Student: The target is a PemK/MazF family toxin from a Photorhabdus type II toxin-antitoxin system: MAQQHKTIRFTPLATIGSIVWCRFPESVGMPGPKSRPALVIAVSPTDHAVIVVYGTSQKTHQIYPGEFLIQTTDIDFELTGLAYDTKFNLNNEVKLFYDSNWFEVAPAWRALPIPVTPRMGTLPASYYDAARRAAAHLKK

The starting design is a 67-residue minibinder: MARRDPDWVRNSLFYFLLPPRLRRAVRRAARRARARGADIYFYPRSDGGVDIVFTDDPDAVIDVDPR

What is the site like?

Tutor: It includes a strand running from target I41 to S44, the polar T46 and D47, the charged E93 and K95, and a helical face bearing Y128, A131, R132 and A135. All structures and binding effects here come from computation, not measurement.

Student: Mutations are always in the binder. F14 rests against target I41, L90, A131 and A135, while A35 has no steady contact. Is complex formation favoured or disfavoured by F14I+A35R?

Tutor: Disfavoured, by prediction, and the mutant has no reliable pose. Isoleucine may fill that hydrophobic patch less well than a ring, though A35R could contribute.

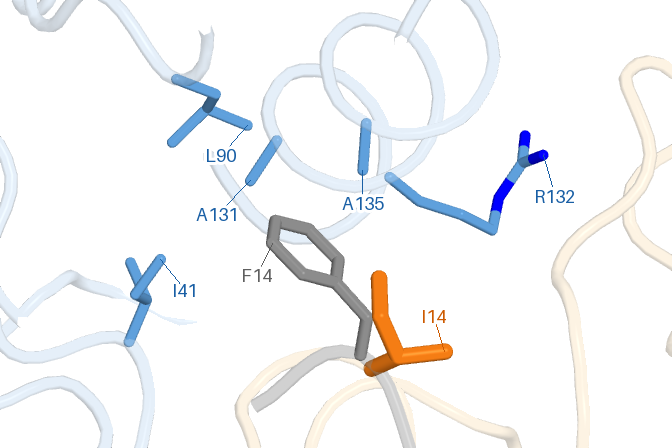
F14I near target I41, L90, A131 and A135, with the old side chain gray, the new one orange and target residues blue. Only one of the repeated predictions is pictured each time, with dashes for its possible hydrogen bonds; some don't hold up in repeat predictions, and the text doesn't count them.

Student: L13 touches target I41 and shares a backbone hydrogen bond with it; F16 contacts target I16 and Y128. Would L13N+F16L be an upgrade?

Tutor: No, a large predicted downgrade, with uncertain placement. A polar amide and a smaller side chain could each cost hydrophobic contact.

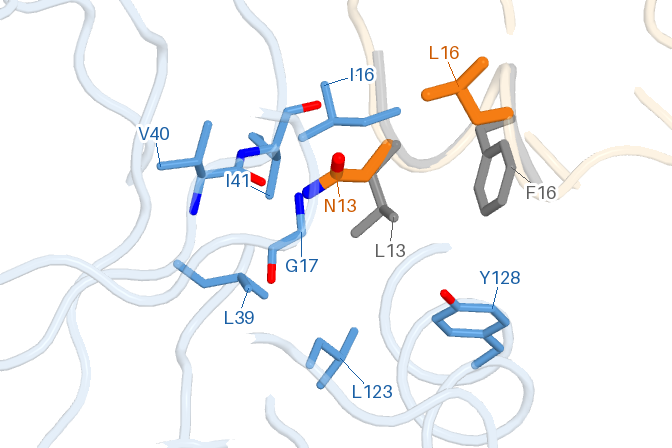
L13N+F16L, overlaid on the earlier pose, near target I16, I41 and Y128.

Student: L17 leans on target Y128, and G48 grazes target R132. Would L17A+G48A outcompete the current lead, our starting design?

Tutor: No, it is predicted to lose, and its pose is unclear. Alanine may be too short to cover the tyrosine, or position 48 may need glycine's flexibility.

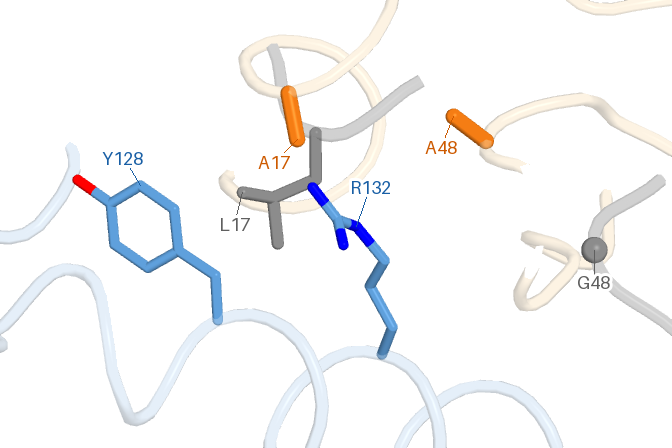
L17A+G48A near target Y128 and R132.

Student: F14 sits on its hydrophobic patch, and Y43 touches target K140. Does F14V+Y43N weaken or strengthen the association?

Tutor: It weakens it greatly in the prediction, leaving no dependable pose. Both rings give way to small side chains, so either loss might matter.

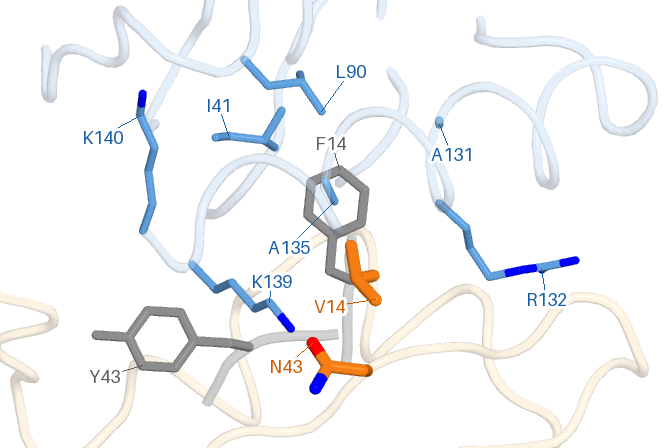
F14V+Y43N near target L90, A135 and K140.

Student: M1 touches target L138, and S46 brushes target A136. Does M1E+S46P favour complex formation?

Tutor: It is predicted to disfavour it, with no trustworthy pose. A charge beside leucine or a stiffened loop could be responsible.

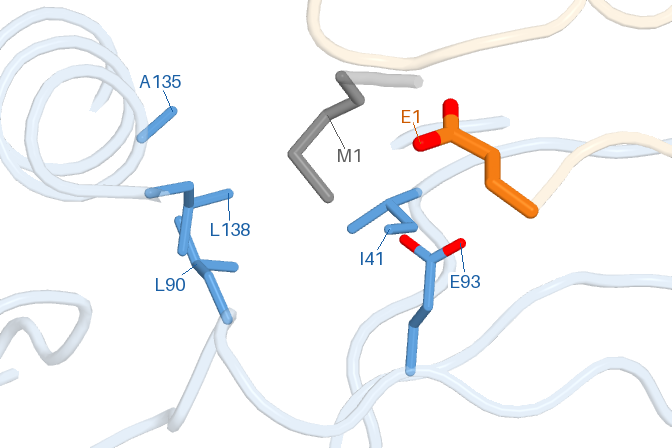
M1E, overlaid on the earlier pose, near target L90, E93 and L138.

Student: L13 lies against target I41, while R45 skims target R132 and A136. Would swapping in L13F+R45S be an upgrade?

Tutor: No, a computed downgrade, and the placement is doubtful. Phenylalanine is hydrophobic too, so shape may matter at 13, unless losing the arginine is the cause.

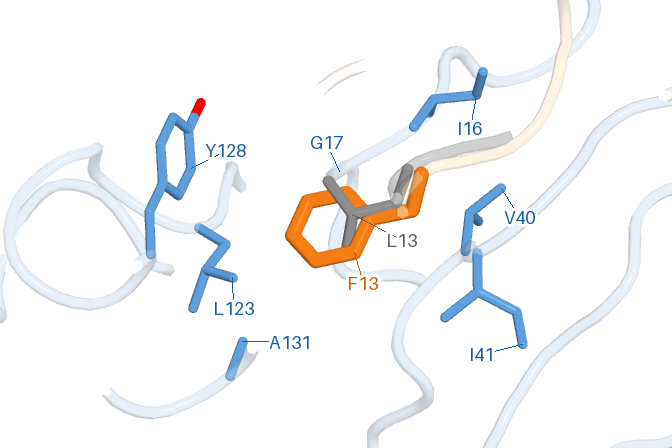
L13F near target I16, I41 and Y128.

Student: Would L13V+P44I outcompete the current lead? L13 meets target I41, and P44 meets target A135.

Tutor: No, it is expected to lose badly, with its pose unresolved. Valine has less reach than leucine, and removing proline may loosen the binder's strand.

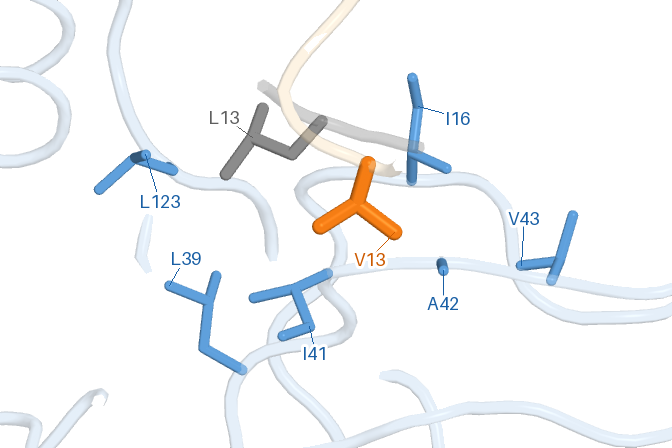
L13V, overlaid on the earlier pose, near target I16, I41 and V43.

Student: R3 has no lasting contact, and L17 touches target Y128. Does R3V+L17I weaken or strengthen the association?

Tutor: The prediction is weaker, without a reliable pose. Isoleucine branches closer to the backbone and may suit this helix less, but R3V is not ruled out.

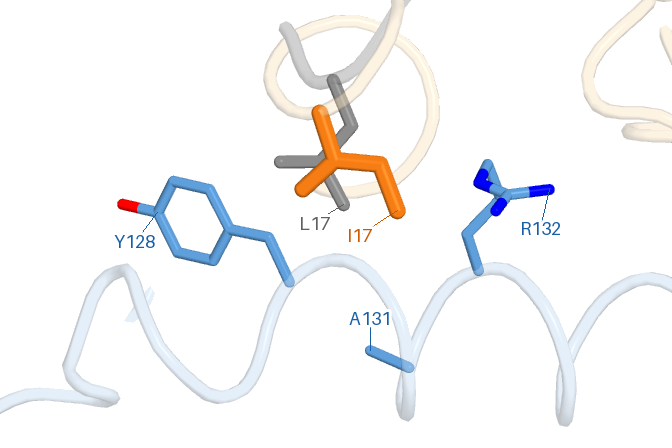
L17I near target Y128, A131 and R132.

Student: D7 only grazes target V43 through T46. W8 spreads across target A42 through S44, A49 through I51, and K95. Is complex formation favoured or disfavoured by D7E+W8E?

Tutor: Strongly favoured in the prediction, so this becomes the current lead. E7 hydrogen-bonds to target S44 and T46 and rests against P45. E8 touches target I51 and forms a salt bridge with K95, despite the like charge of D47 nearby. Binder A2 also gains a backbone hydrogen bond to target E93, while F14 leaves I41. Longer reach at 7 and charge pairing at 8 plausibly help, though their shares are unknown.

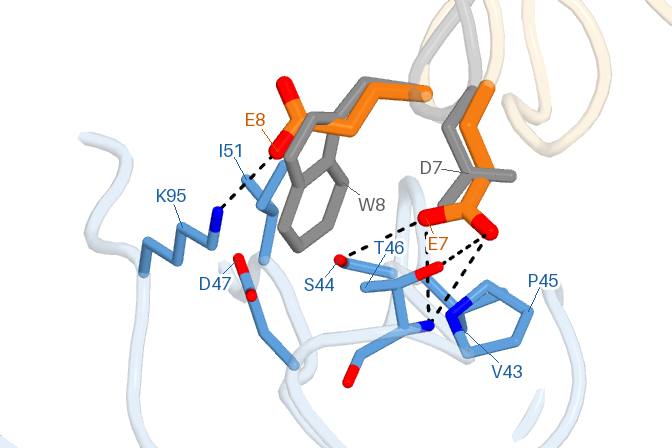
D7E+W8E near target S44, T46, D47, I51 and K95.

Student: A2 now contacts target E93, and R31 has no steady partner. Would A2I+R31E be an upgrade?

Tutor: Yes, a predicted upgrade, and both carry forward. I2 keeps the backbone bond and also reaches target V94 and K95, probably burying more surface. E31 stays off the interface but could act through overall charge.

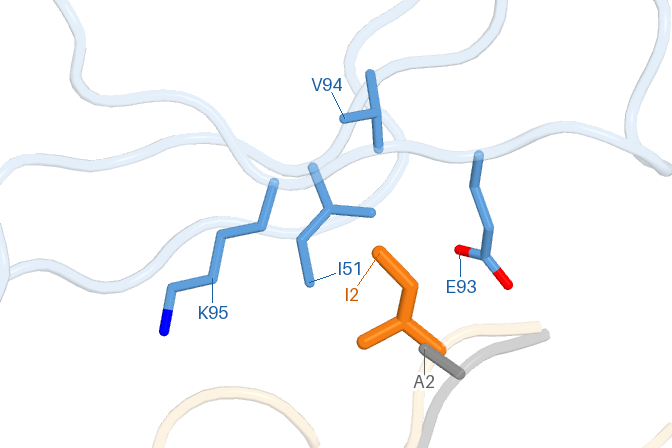
A2I near target I51, E93, V94 and K95.

Student: R4 forms a salt bridge with target E93, and E7 bonds to target S44 and T46. Would R4N+E7I outcompete the current lead?

Tutor: No, it is predicted to fall far behind, with no credible pose. Asparagine lacks the charge and isoleucine's side chain cannot hydrogen-bond, so two polar anchors are probably gone.

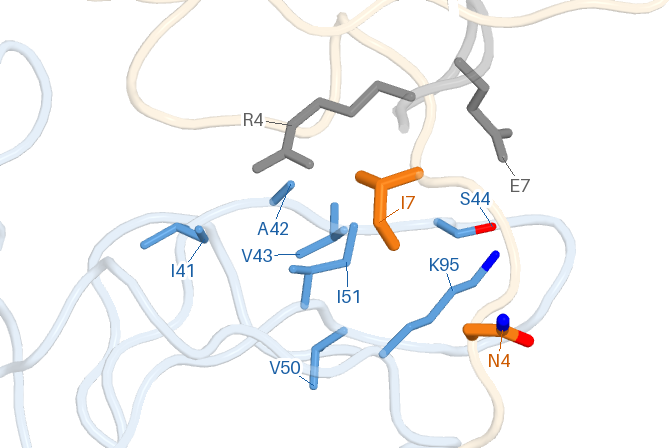
R4N+E7I, overlaid on the earlier pose, near target V43, S44 and I51.

Student: F14 now contacts target L90, A131, R132 and A135, and P44 shares A135. Does F14L+P44E weaken or strengthen the association?

Tutor: It greatly weakens the modelled association, and placement is uncertain. Leucine may not replace the ring, and glutamate may sit poorly against alanine.

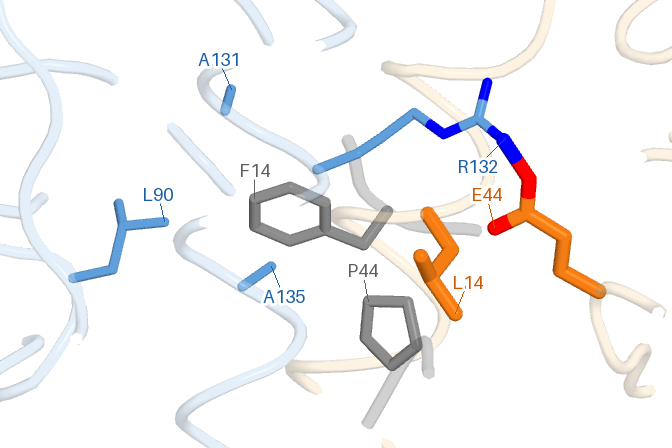
F14L+P44E near target L90, A131, R132 and A135.

Student: Neither D5 nor D63 makes steady contact with the target. Is complex formation favoured or disfavoured by D5S+D63E?

Tutor: Favoured, according to the prediction, making this the current lead. Neither new residue makes steady contact either, so the contacts don't explain the gain.

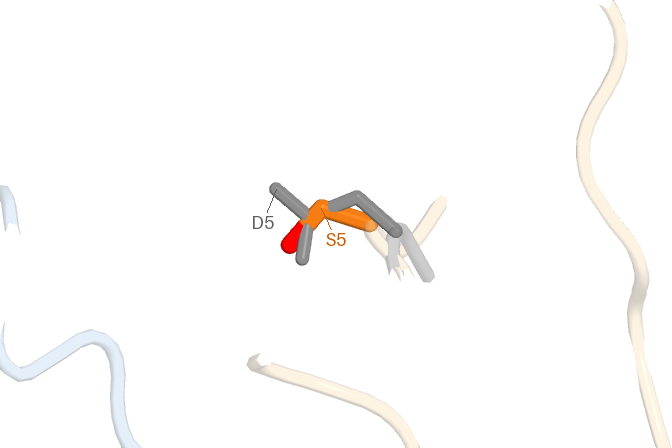
D5S, with no target residue close enough to be drawn.

Student: N11 touches target V43 and pairs with its backbone, while S46 brushes target A136. Suppose we swap in N11M+S46F: an upgrade?

Tutor: No, a steep predicted downgrade. M11 keeps the backbone bond and adds target P45, and F46 meets target A136 and H137. The added contacts don't explain the loss; perhaps the binder's loops prefer small polar residues.

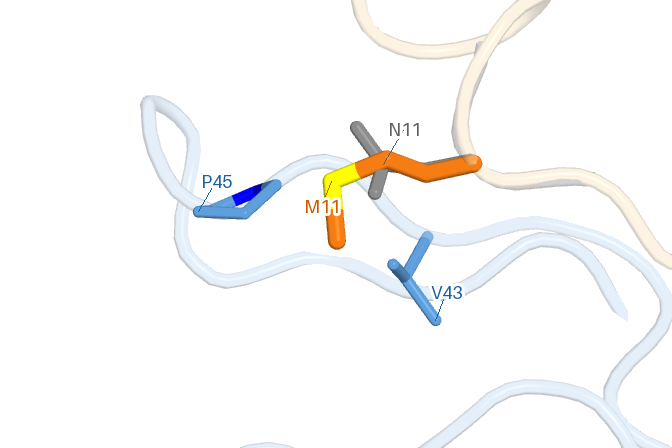
N11M near target V43 and P45.

Student: F14 and L17 contact the target's helical face, L17 at Y128. Would F14I+L17D outcompete the current lead?

Tutor: No, it is expected to lose heavily, and its pose is undetermined. F14I was also in a milder loser on the starting design, so a charge against the tyrosine may add a penalty.

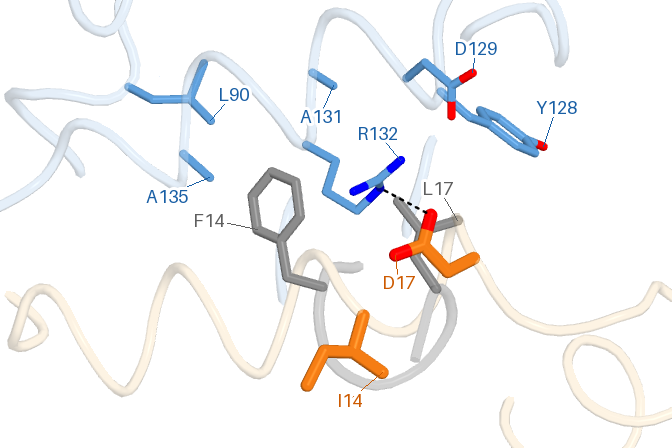
F14I+L17D near target L90, Y128, D129 and A135.

Student: R4 touches target I51 besides pairing with E93, and L17 rests on target Y128. Does R4Y+L17W weaken or strengthen the association?

Tutor: It weakens it sharply, as computed. Y4 touches target A42 and I51, but trades the salt bridge for a hydrogen bond. W17 spreads onto target A131 and R132, while F14 loses both, along with L90. The tryptophan may be crowding out its neighbour.

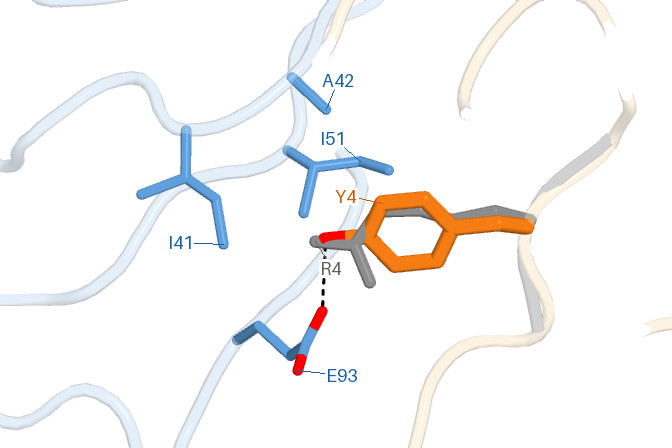
R4Y near target I41, A42, I51 and E93.

Student: In the current lead, I2 contacts target I51, E93 and K95, and E7 bonds to target S44 and T46. Does I2S+E7D favour complex formation?

Tutor: It strongly disfavours it in the prediction. S2 hydrogen-bonds to E93 but gives up I51 and K95. D7 holds T46 but misses S44. Both side chains may simply be too short.

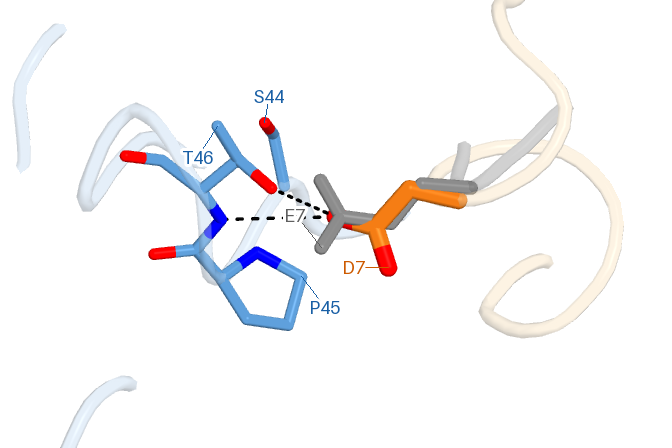
E7D near target S44, P45 and T46.

Student: With E7 bonded to target S44 and T46, and N11 to V43, would E7D+N11E be an upgrade?

Tutor: No, a major predicted downgrade. E11 keeps the backbone bond and adds target P45, but D7 has no steady contact, and E8 gains a bond to S44 while losing its K95 salt bridge. Aspartate again seems too short, though N11E may also disturb this acidic stretch.

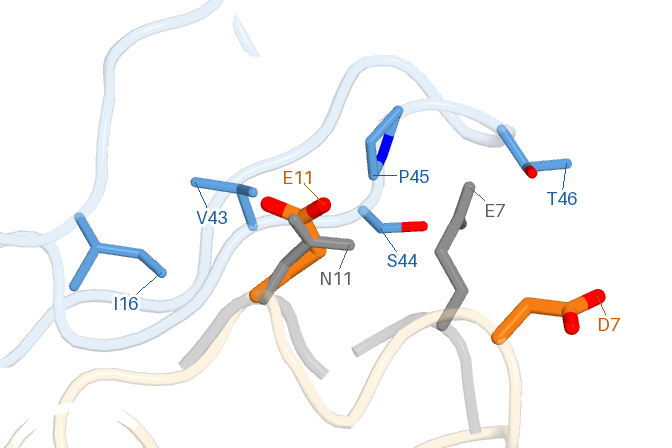
E7D+N11E near target V43, S44, P45 and T46.

Student: E8 touches target S44 and I51 and pairs with K95; L13 lies on target I41. Would E8W+L13I outcompete the current lead?

Tutor: No, it is predicted to lose by a wide margin. W8 regains its broad contacts without the salt bridge, and binder I2 loses target I51 and its backbone bond to E93. I13 keeps I41 and adds target I16. Tryptophan may displace the binder's N-terminus, although L13I could share the blame.

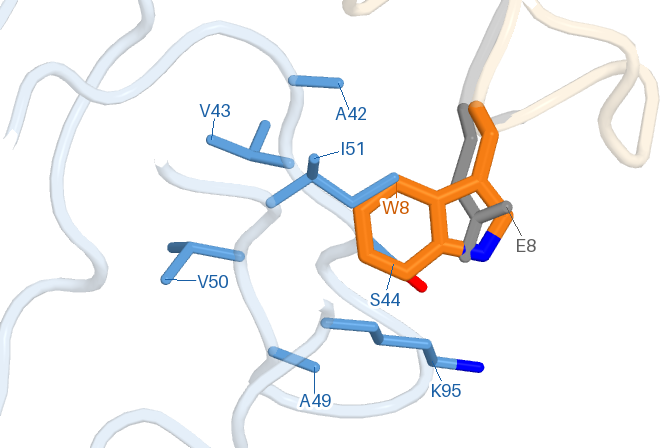
E8W near target A42, S44, I51 and K95.

Student: Which design comes out best overall?

Tutor: The one carrying A2I+D5S+D7E+W8E+R31E+D63E, which has a confidently modelled interface and is predicted to bind far better than the start: MIRRSPEEVRNSLFYFLLPPRLRRAVRRAAERARARGADIYFYPRSDGGVDIVFTDDPDAVIEVDPR

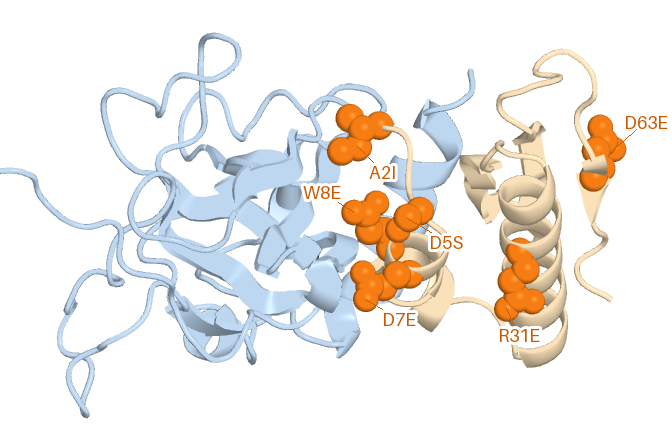
The final complex, with the target pale blue, the binder pale orange and side chains that differ from the start as orange spheres.

Student: So what does this target want from a binder?

Tutor: The predictions favour polar anchors beside a closely fitted hydrophobic patch, with the caveat that every mutation came paired with another. The anchors are glutamate at binder position 7, long enough for target S44 and T46, glutamate at 8 for K95, and arginine at 4 for E93. Isoleucine at 2 covers nearby I51 and K95.

Binder N11 and L13 pair their backbones with target V43 and I41. Ring-bearing F14 covers target L90, A131 and A135, while F16 and medium-sized L17 meet Y128. Binder P44 rests on target A135, and Y43 and D51 engage K139.

The predictions argue against shortening 7, replacing the ring at 14 with an aliphatic side chain, changing the leucines at 13 and 17, or placing tryptophan at 8 or 17. Extra contacts from a bigger side chain can come at a neighbour's expense.